The starting design is a 118-residue nanobody that rests its CDR3 loop against a largely helical patch of a pyridoxamine 5'-phosphate oxidase-related, FMN-binding protein from Plesiomonas. All structures and binding outcomes here are computed predictions, not measurements.

Target sequence: MQLSTVAAYLADHQVMALAVQDHEGAWSAPVYYAVLDGDKLIFLSRLDSRHGQALLHHPQAAFSIYSDACQWTEIRGLQGEGQVRLLQGDARDRAKQGYLERFAFIAQDPQLLQSMNKVSWFELEISTLLWLDNQNGLGQRVAIDVKSERFKQVWNARV

Starting nanobody: EVQLVESGGGVVQPGGSLRLSCAASGFTFRDSDMAWYRQAAGIERELIASIKSTGSTDYVDSVKGRFTISRDNSENTMYLQMNSLRAEDTGLYYCARIITLFSRDVYWGQGTLVTVSS

Predicted complex (target, then binder):
Amino acid sequence: MQLSTVAAYLADHQVMALAVQDHEGAWSAPVYYAVLDGDKLIFLSRLDSRHGQALLHHPQAAFSIYSDACQWTEIRGLQGEGQVRLLQGDARDRAKQGYLERFAFIAQDPQLLQSMNKVSWFELEISTLLWLDNQNGLGQRVAIDVKSERFKQVWNARV
Amino acid sequence: EVQLVESGGGVVQPGGSLRLSCAASGFTFRDSDMAWYRQAAGIERELIASIKSTGSTDYVDSVKGRFTISRDNSENTMYLQMNSLRAEDTGLYYCARIITLFSRDVYWGQGTLVTVSS
Repeated sequence: MQLSTVAAYLADHQVMALAVQDHEGAWSAPVYYAVLDGDKLIFLSRLDSRHGQALLHHPQAAFSIYSDACQWTEIRGLQGEGQVRLLQGDARDRAKQGYLERFAFIAQDPQLLQSMNKVSWFELEISTLLWLDNQNGLGQRVAIDVKSERFKQVWNARV
Repeated sequence: EVQLVESGGGVVQPGGSLRLSCAASGFTFRDSDMAWYRQAAGIERELIASIKSTGSTDYVDSVKGRFTISRDNSENTMYLQMNSLRAEDTGLYYCARIITLFSRDVYWGQGTLVTVSS
């Protein structure tokens, strides 16, 4: 299994399906994300959204990242989970820098930048990441240790 | 600098036609949702027509069939063709940019005056 393929897949996608839990049950929301340090997913949401409120009270989430496929044998994607925290201060500023590097079109538009003032910054620190690629084994999921030295080297070597 | 500049307003008799233009600059026009709002004296601005970046359009009932919104992405310009004008169409017409990336935000131009009177 190539860690560089997984790192590229994680970096090249823009949206994750975030799964959260509140008192009414399970809830899912699509969010744009940027990867920080290979093991953190930065996203923005209104604090008063259902998933924003859910994360304040239960700061654990699952996620999926994939593209729809025309053929079953071509299905590939990521699923995982982690701890979510609301970012403030220096951590928010660093996350904002990484997010704007990923989504440069926002940085170039003063009205899009201003719209960010209405939302909160969240960080999902990945604890579990599974890679599915049906071309490598039907239904098989491979655990990816995003904290490993090898994965960090692969992530940092990306251009 | 982001700018929305409306033009094409004027005085017209009932039943007449006008075409409004909105020249946009300072943002990627083709990726932006745009709209026309109007404001009659003593009334809040109201959305009358919108056009998404995909080209999909929507209208309020009072203008449907009489007004046509369009865009020219090569010229960064949005248009409103207004036909069969009525006295109740009198007002200040605003070009607007709608941003829904994180929450719904509306940004306005200065407006162009349309007067429908005999």

Numbering runs sequentially along each chain, without an antibody scheme. In CDR3, Ile99 lies against target Gln111 and Leu112, Leu101 meets target Ile106, and Phe102 sits among target Leu44, Ser115, Met116 and Val119. Binder Arg97 forms a salt bridge with target Asp109 and a hydrogen bond to Gln111, while binder Asp105 pairs with target Lys118. The binder's Tyr107 and framework Val2 also touch Gln111, with Val2 extending to target Pro110.

Each variant is compared with the baseline, the best design so far. All mutations are in the binder.

## Variant 1: position 101

Leu101Met ranks better and becomes the baseline. Where leucine rests only on target Ile106, methionine also reaches the target's aromatic Tyr32, Phe103 and Phe105, probably because its unbranched, flexible chain fits among the rings. Nearby, binder Phe102 gains contact with target Tyr99, binder Ser103 meets target Arg46, and binder Asp105 hydrogen-bonds to target Ser115.

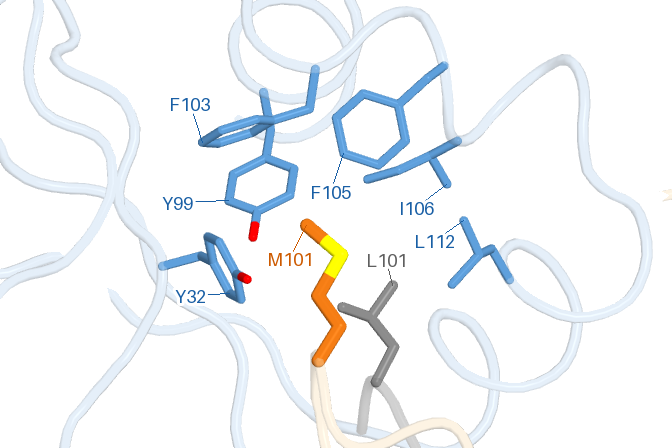
Leu101Met, with the old side chain in gray, the new one in orange and target residues, including Tyr32, Phe103, Phe105 and Ile106, in blue. Throughout, dashed lines are the polar contacts of just the one model drawn; some don't hold up in repeat predictions, and the text doesn't count them.

## Variant 2: positions 27, 97 and 99

Phe27Met + Arg97Leu + Ile99Glu ranks far worse, and the nanobody cannot be placed reliably. Leucine cannot reproduce arginine's bonds to target Asp109 and Gln111, and glutamate would put a charge beside target Leu112. Either seems a likelier cause than replacing binder Phe27, which only grazes the target, but the effects are not separated.

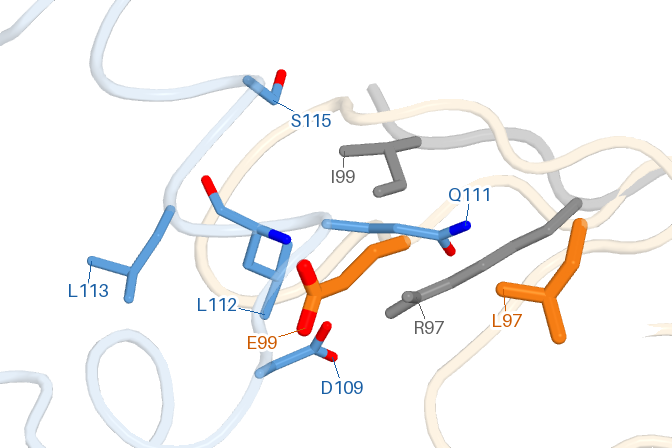
Ile99Glu and Arg97Leu laid onto the earlier design's pose, near target Asp109, Gln111 and Leu112.

## Variant 3: positions 31, 56 and 103

Asp31Asn + Ser56Thr + Ser103Gly is predicted to be beneficial, and all three mutations carry forward. Binder positions 31 and 56 make no lasting contact before or after. Glycine gives up serine's contact with target Arg46, while binder Tyr107 gains hydrogen bonds to the backbone and side chain of target Ser115. A more flexible loop may settle better, though no single mutation can take the credit.

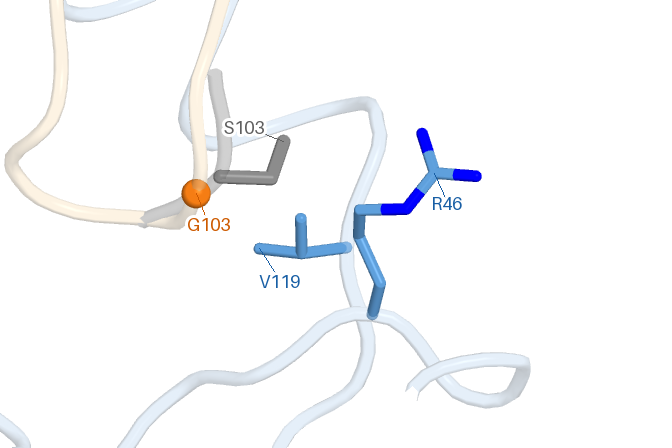
Ser103Gly beside target Arg46 and Val119.

## Variant 4: positions 31, 54 and 58

With Asn31Phe + Thr54Asp + Asp58His, the modelled interaction gets much weaker. None of these positions steadily touches the target in either design, yet binder Met101 loses target Tyr32 and Phe103, and binder Phe102 loses target Tyr99. This suggests an indirect effect on CDR3, by a route the contacts do not reveal.

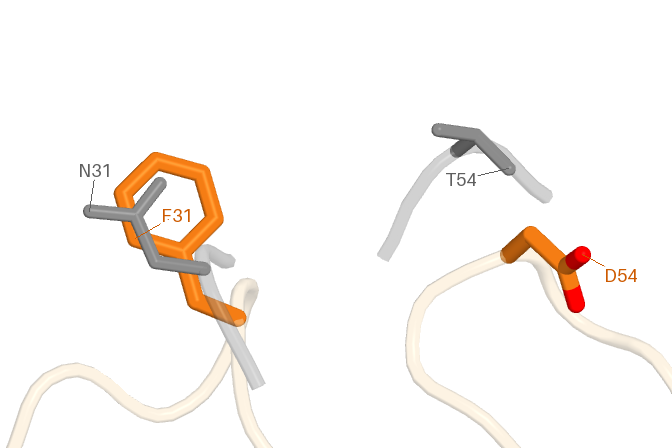
Asn31Phe and Thr54Asp, with no target residue near enough to draw.

## Variant 5: position 102

Phe102Thr is predicted to be strongly deleterious and leaves no dependable binding mode. The baseline's ring is surrounded by target Leu44, Tyr99, Ile106, Ser115, Met116 and Val119. Small, polar threonine presumably cannot fill this mostly hydrophobic pocket, which points to the phenylalanine as an anchor.

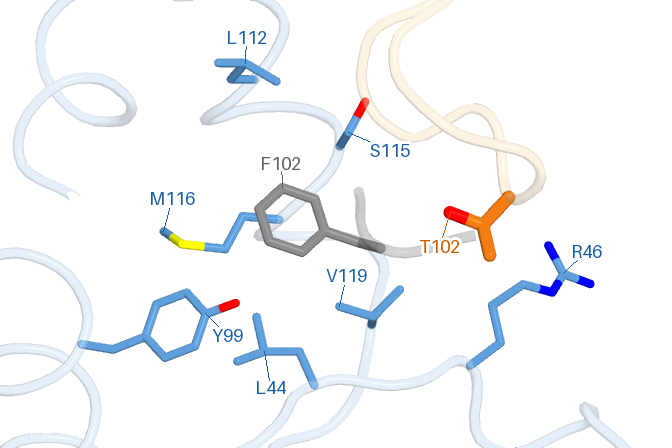
Phe102Thr laid onto the earlier design's pose, among target Leu44, Tyr99, Met116 and Val119.

## Variant 6: positions 28, 31 and 103

Thr28Ile + Asn31Ile + Gly103Phe ranks worse. The new phenylalanine reaches target Arg46, Lys118 and Val119, while neither isoleucine engages the target. However, binder Phe102 loses target Ile106, and binder Tyr107 loses its hydrogen bond to the side chain of target Ser115. The cost could come from the ring or from the CDR1 mutations.

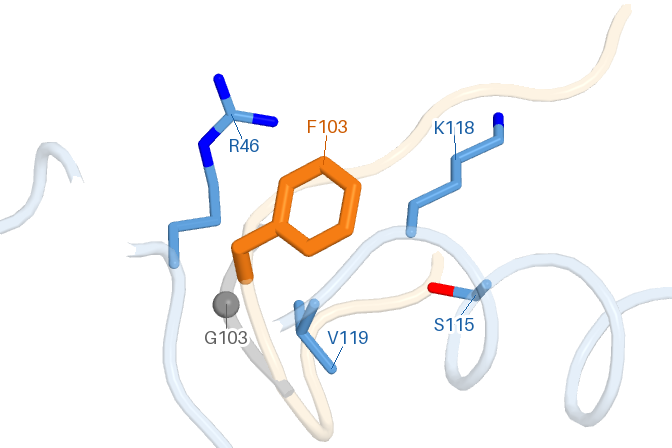
Gly103Phe with target Arg46, Lys118 and Val119.

## Variant 7: positions 97, 102 and 107

Arg97Glu + Phe102Leu + Tyr107Leu is expected to hurt badly, and its placement on the target is uncertain. Glutamate would face the like charge of target Asp109. Leucine offers less bulk for the pocket at binder position 102, and at 107 it lacks the hydroxyl for bonding to target Gln111 and Ser115. Any of these could contribute.

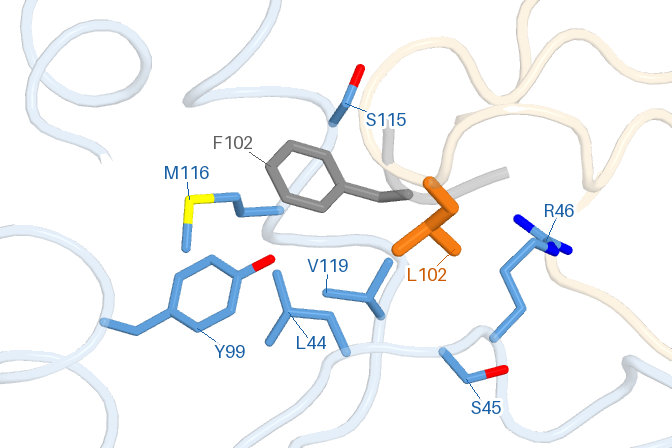
Phe102Leu among target Leu44, Tyr99, Met116 and Val119.

## Variant 8: position 54

Thr54Ser is predicted to be neutral, so the baseline stays. The mutation removes a methyl group and keeps the hydroxyl, at a CDR2 site where neither residue has a persistent target contact.

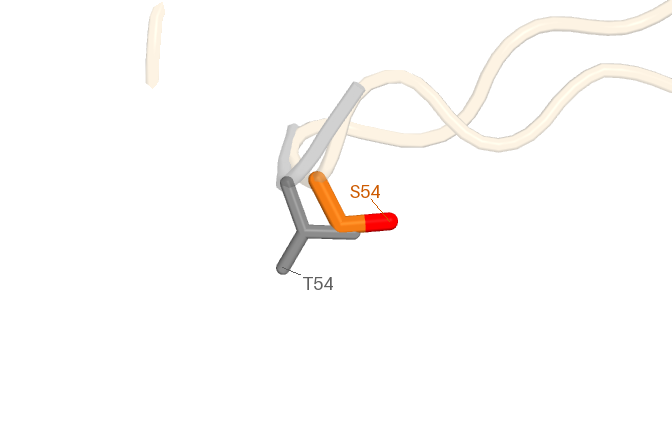
Thr54Ser, with no target residue close enough to show.

## Variant 9: position 101

The reversion Met101Leu ranks far worse. Methionine nestles against target Tyr32, Tyr99, Phe103, Phe105 and Ile106, whereas leucine only brushes Tyr32, Phe105 and Ile106. Binder Phe102 also loses target Tyr99 and Ile106, and binder Tyr107 its bond to the backbone of target Ser115. Since leucine and methionine are both hydrophobic and similar in volume, shape and reach probably make the difference.

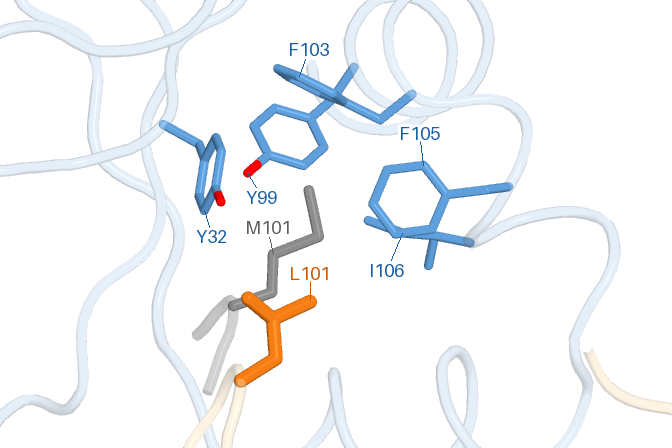
Met101Leu beside target Tyr32, Tyr99, Phe103, Phe105 and Ile106.

## Variant 10: positions 58, 103 and 104

Asp58His + Gly103Glu + Arg104Glu weakens the modelled interaction. None of the original residues holds a target contact. Binder Glu103 now lies against target Ser45 and Arg46, hydrogen-bonding to the Arg46 backbone and to target His51, while binder Glu104 skims Arg46 and His58 stays clear. The new bonds may not repay the cost of drawing a carboxylate out of water, although the other mutations could also matter.

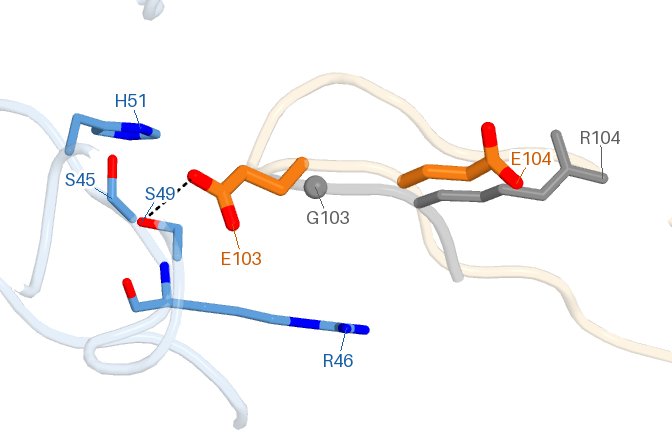
Gly103Glu and Arg104Glu near target Ser45, Arg46 and His51.

## Variant 11: positions 26, 97 and 107

Gly26Tyr + Arg97Thr + Tyr107Trp ranks far worse. Threonine keeps a hydrogen bond to target Gln111 but forfeits the salt bridge to Asp109. Tryptophan trades bonds to target Gln111 and Ser115 for one to Gln114, and binder position 26 still only grazes target Pro110. Binder Phe27 and Ser32 gain contact with target Gln111, and binder Ile99 with target Ser115, while binder Val2 loses Pro110. The missing salt bridge is a plausible cause, though it is not isolated.

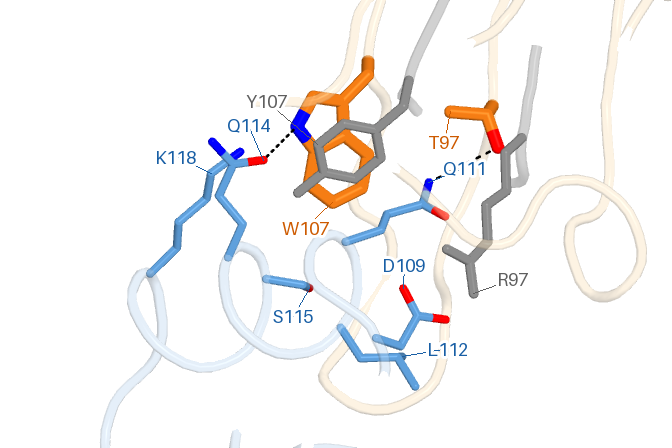
Tyr107Trp and Arg97Thr with target Asp109, Gln111, Gln114 and Ser115.

## Variant 12: positions 31, 54 and 103

Asn31Asp + Thr54Ser + Gly103Glu is predicted to be deleterious. Of the three new residues, only glutamate engages the target, touching Val119 and forming a salt bridge with Arg46. Binder Tyr107 meanwhile loses its bond to the side chain of target Ser115. An added charge pair evidently does not guarantee a better ranking.

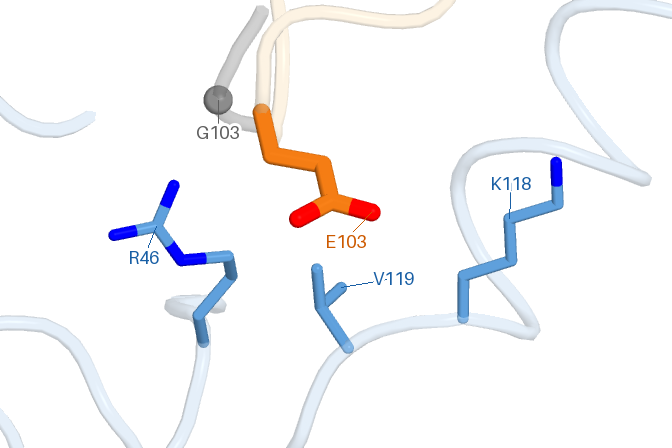
Gly103Glu beside target Arg46, Lys118 and Val119.

## Variant 13: positions 54, 56 and 103

Thr54Ser + Thr56Ser + Gly103Glu is expected to hurt. Glutamate again pairs with target Arg46, and the serines stay out of the interface. Binder Phe102 loses target Ile106, and binder Tyr107 its bonds to target Ser115. As the mutation shared with variants 10 and 12, Gly103Glu is the likely liability.

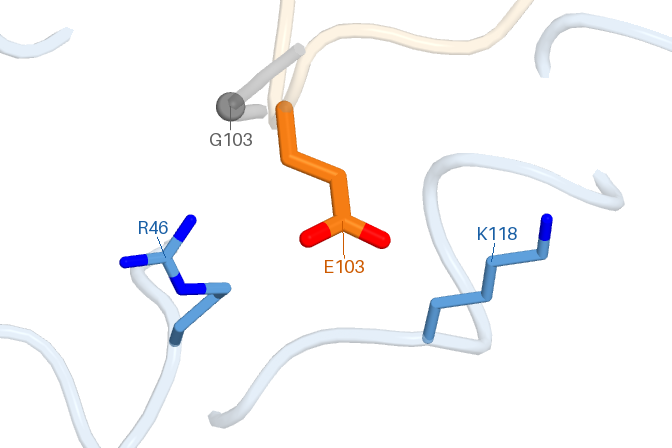
Gly103Glu with target Arg46 and Lys118.

## Variant 14: positions 54, 103 and 107

With Thr54Ser + Gly103Phe + Tyr107Phe, the modelled interaction gets stronger, and all three mutations enter the baseline. Binder Phe103 lies against target Arg46, Lys118 and Val119, whose aliphatic portions can suit a ring. Binder Phe107 gives up tyrosine's hydrogen bonds but stays against target Gln111 and Gln114, and binder Met101 gains target Leu112.

Thr54Ser makes no steady contact and is predicted to be neutral alone, so the gain probably lies with one or both phenylalanines. Gly103Phe also appears in the poorer variant 6, so its accompanying mutations matter.

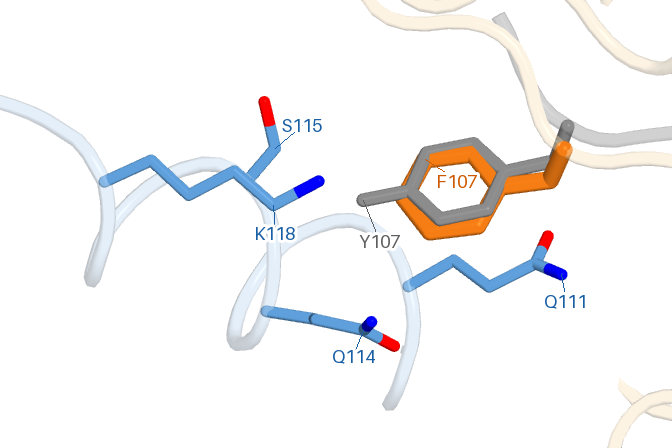
Tyr107Phe beside target Gln111, Gln114, Ser115 and Lys118.

## Variant 15: position 103

Phe103Glu ranks far worse. Glutamate still touches target Arg46 and Val119 and bonds to the Arg46 backbone, but contact with target Lys118 disappears, as does that between binder Met101 and target Leu112. This single mutation suggests that the site rewards nonpolar surface over a negative charge, despite its basic residues.

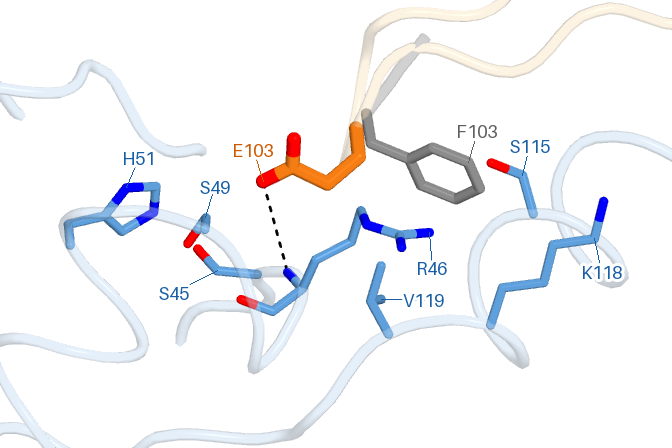
Binder Phe103Glu near target Arg46, Lys118 and Val119.

## Variant 16: positions 26, 103 and 105

Gly26Leu + Phe103Trp + Asp105Ser is predicted to be highly deleterious, with no convincing arrangement of the complex. Serine cannot keep aspartate's salt bridge to target Lys118, tryptophan may be too bulky beside target Arg46 and Val119, and leucine may strain a backbone suited to glycine. Their individual effects are unresolved.

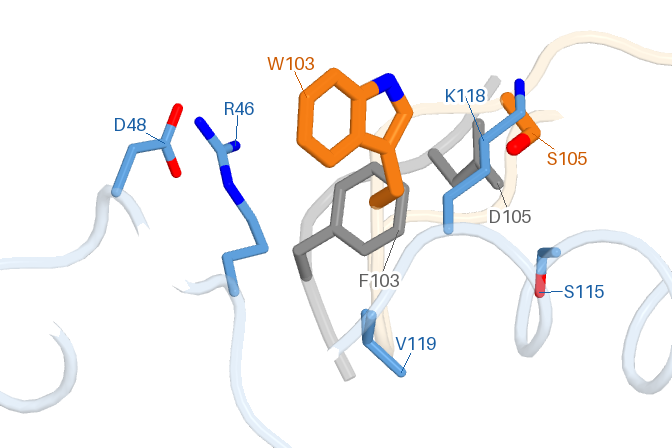
Phe103Trp and Asp105Ser with target Arg46, Ser115, Lys118 and Val119.

## Variant 17: positions 26, 103 and 107

Gly26Glu + Phe103Tyr + Phe107Asn ranks far worse and yields no trustworthy pose. Asparagine removes the ring that covers target Gln111 and Gln114, tyrosine adds a hydroxyl to the ring by target Val119, and glutamate brings a charge near target Pro110. Which matters most is unclear.

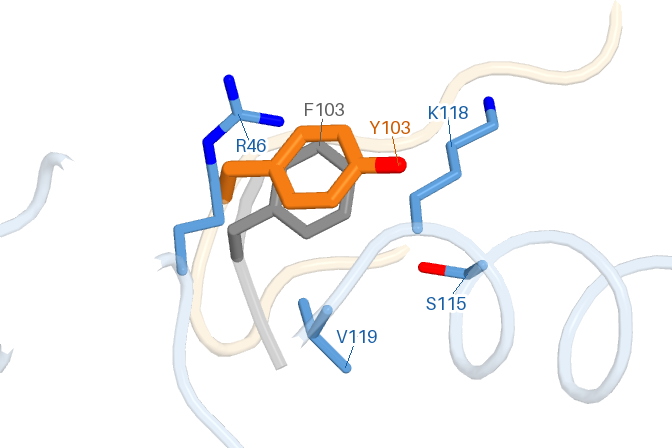
Phe103Tyr laid onto the earlier design's pose, near target Arg46, Lys118 and Val119.

## Variant 18: position 101

Met101Phe ranks about the same, and methionine is retained. The ring keeps contact with target Tyr32, Phe103, Phe105 and Ile106, exchanging Leu112 for Tyr99. Both side chains apparently have the reach that leucine lacks.

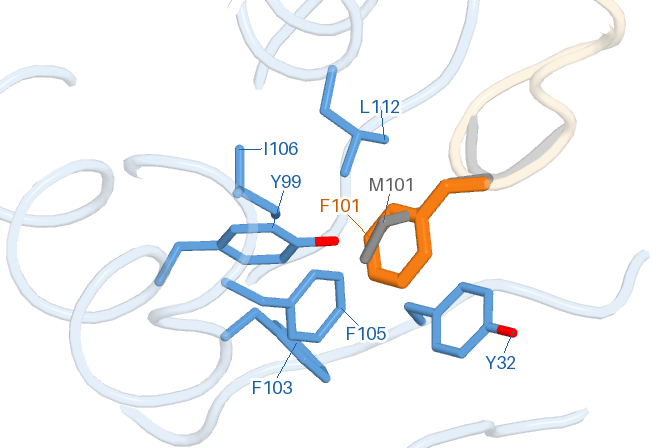
Met101Phe among target Tyr32, Tyr99, Phe103, Phe105, Ile106 and Leu112.

## The final design and what the target favors

Variant 14 is the best design overall, ranking far better than the start and with a confidently predicted interface. It carries Asp31Asn + Thr54Ser + Ser56Thr + Leu101Met + Ser103Phe + Tyr107Phe.

Final nanobody: EVQLVESGGGVVQPGGSLRLSCAASGFTFRNSDMAWYRQAAGIERELIASIKSSGTTDYVDSVKGRFTISRDNSENTMYLQMNSLRAEDTGLYYCARIITMFFRDVFWGQGTLVTVSS

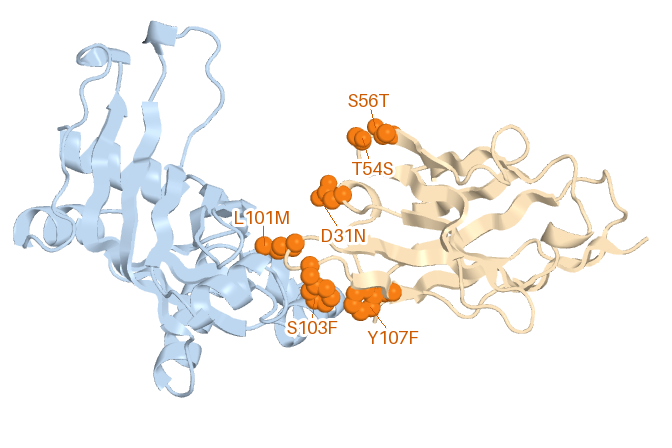
The whole final complex, with the target in pale blue, the binder in pale orange and side chains that differ from the start as orange spheres.

The predictions favor a hydrophobic run in the binder's CDR3: methionine or phenylalanine at 101 for the target's aromatic cluster, phenylalanine at 102 for the pocket around target Leu44 and Met116, and phenylalanine at 103 against target Arg46, Lys118 and Val119. On the weaker evidence of combined mutations, they also favor keeping binder Arg97 and Asp105 opposite target Asp109 and Lys118, isoleucine at binder position 99, and a phenyl ring at 107, where the hydroxyl appears dispensable.

The clearest choices to avoid in the binder are leucine at 101, threonine at 102 and glutamate at 103, even where that glutamate finds a salt bridge. Mutations in CDR1 and CDR2 also call for care, since they can weaken the modelled interaction without touching the target.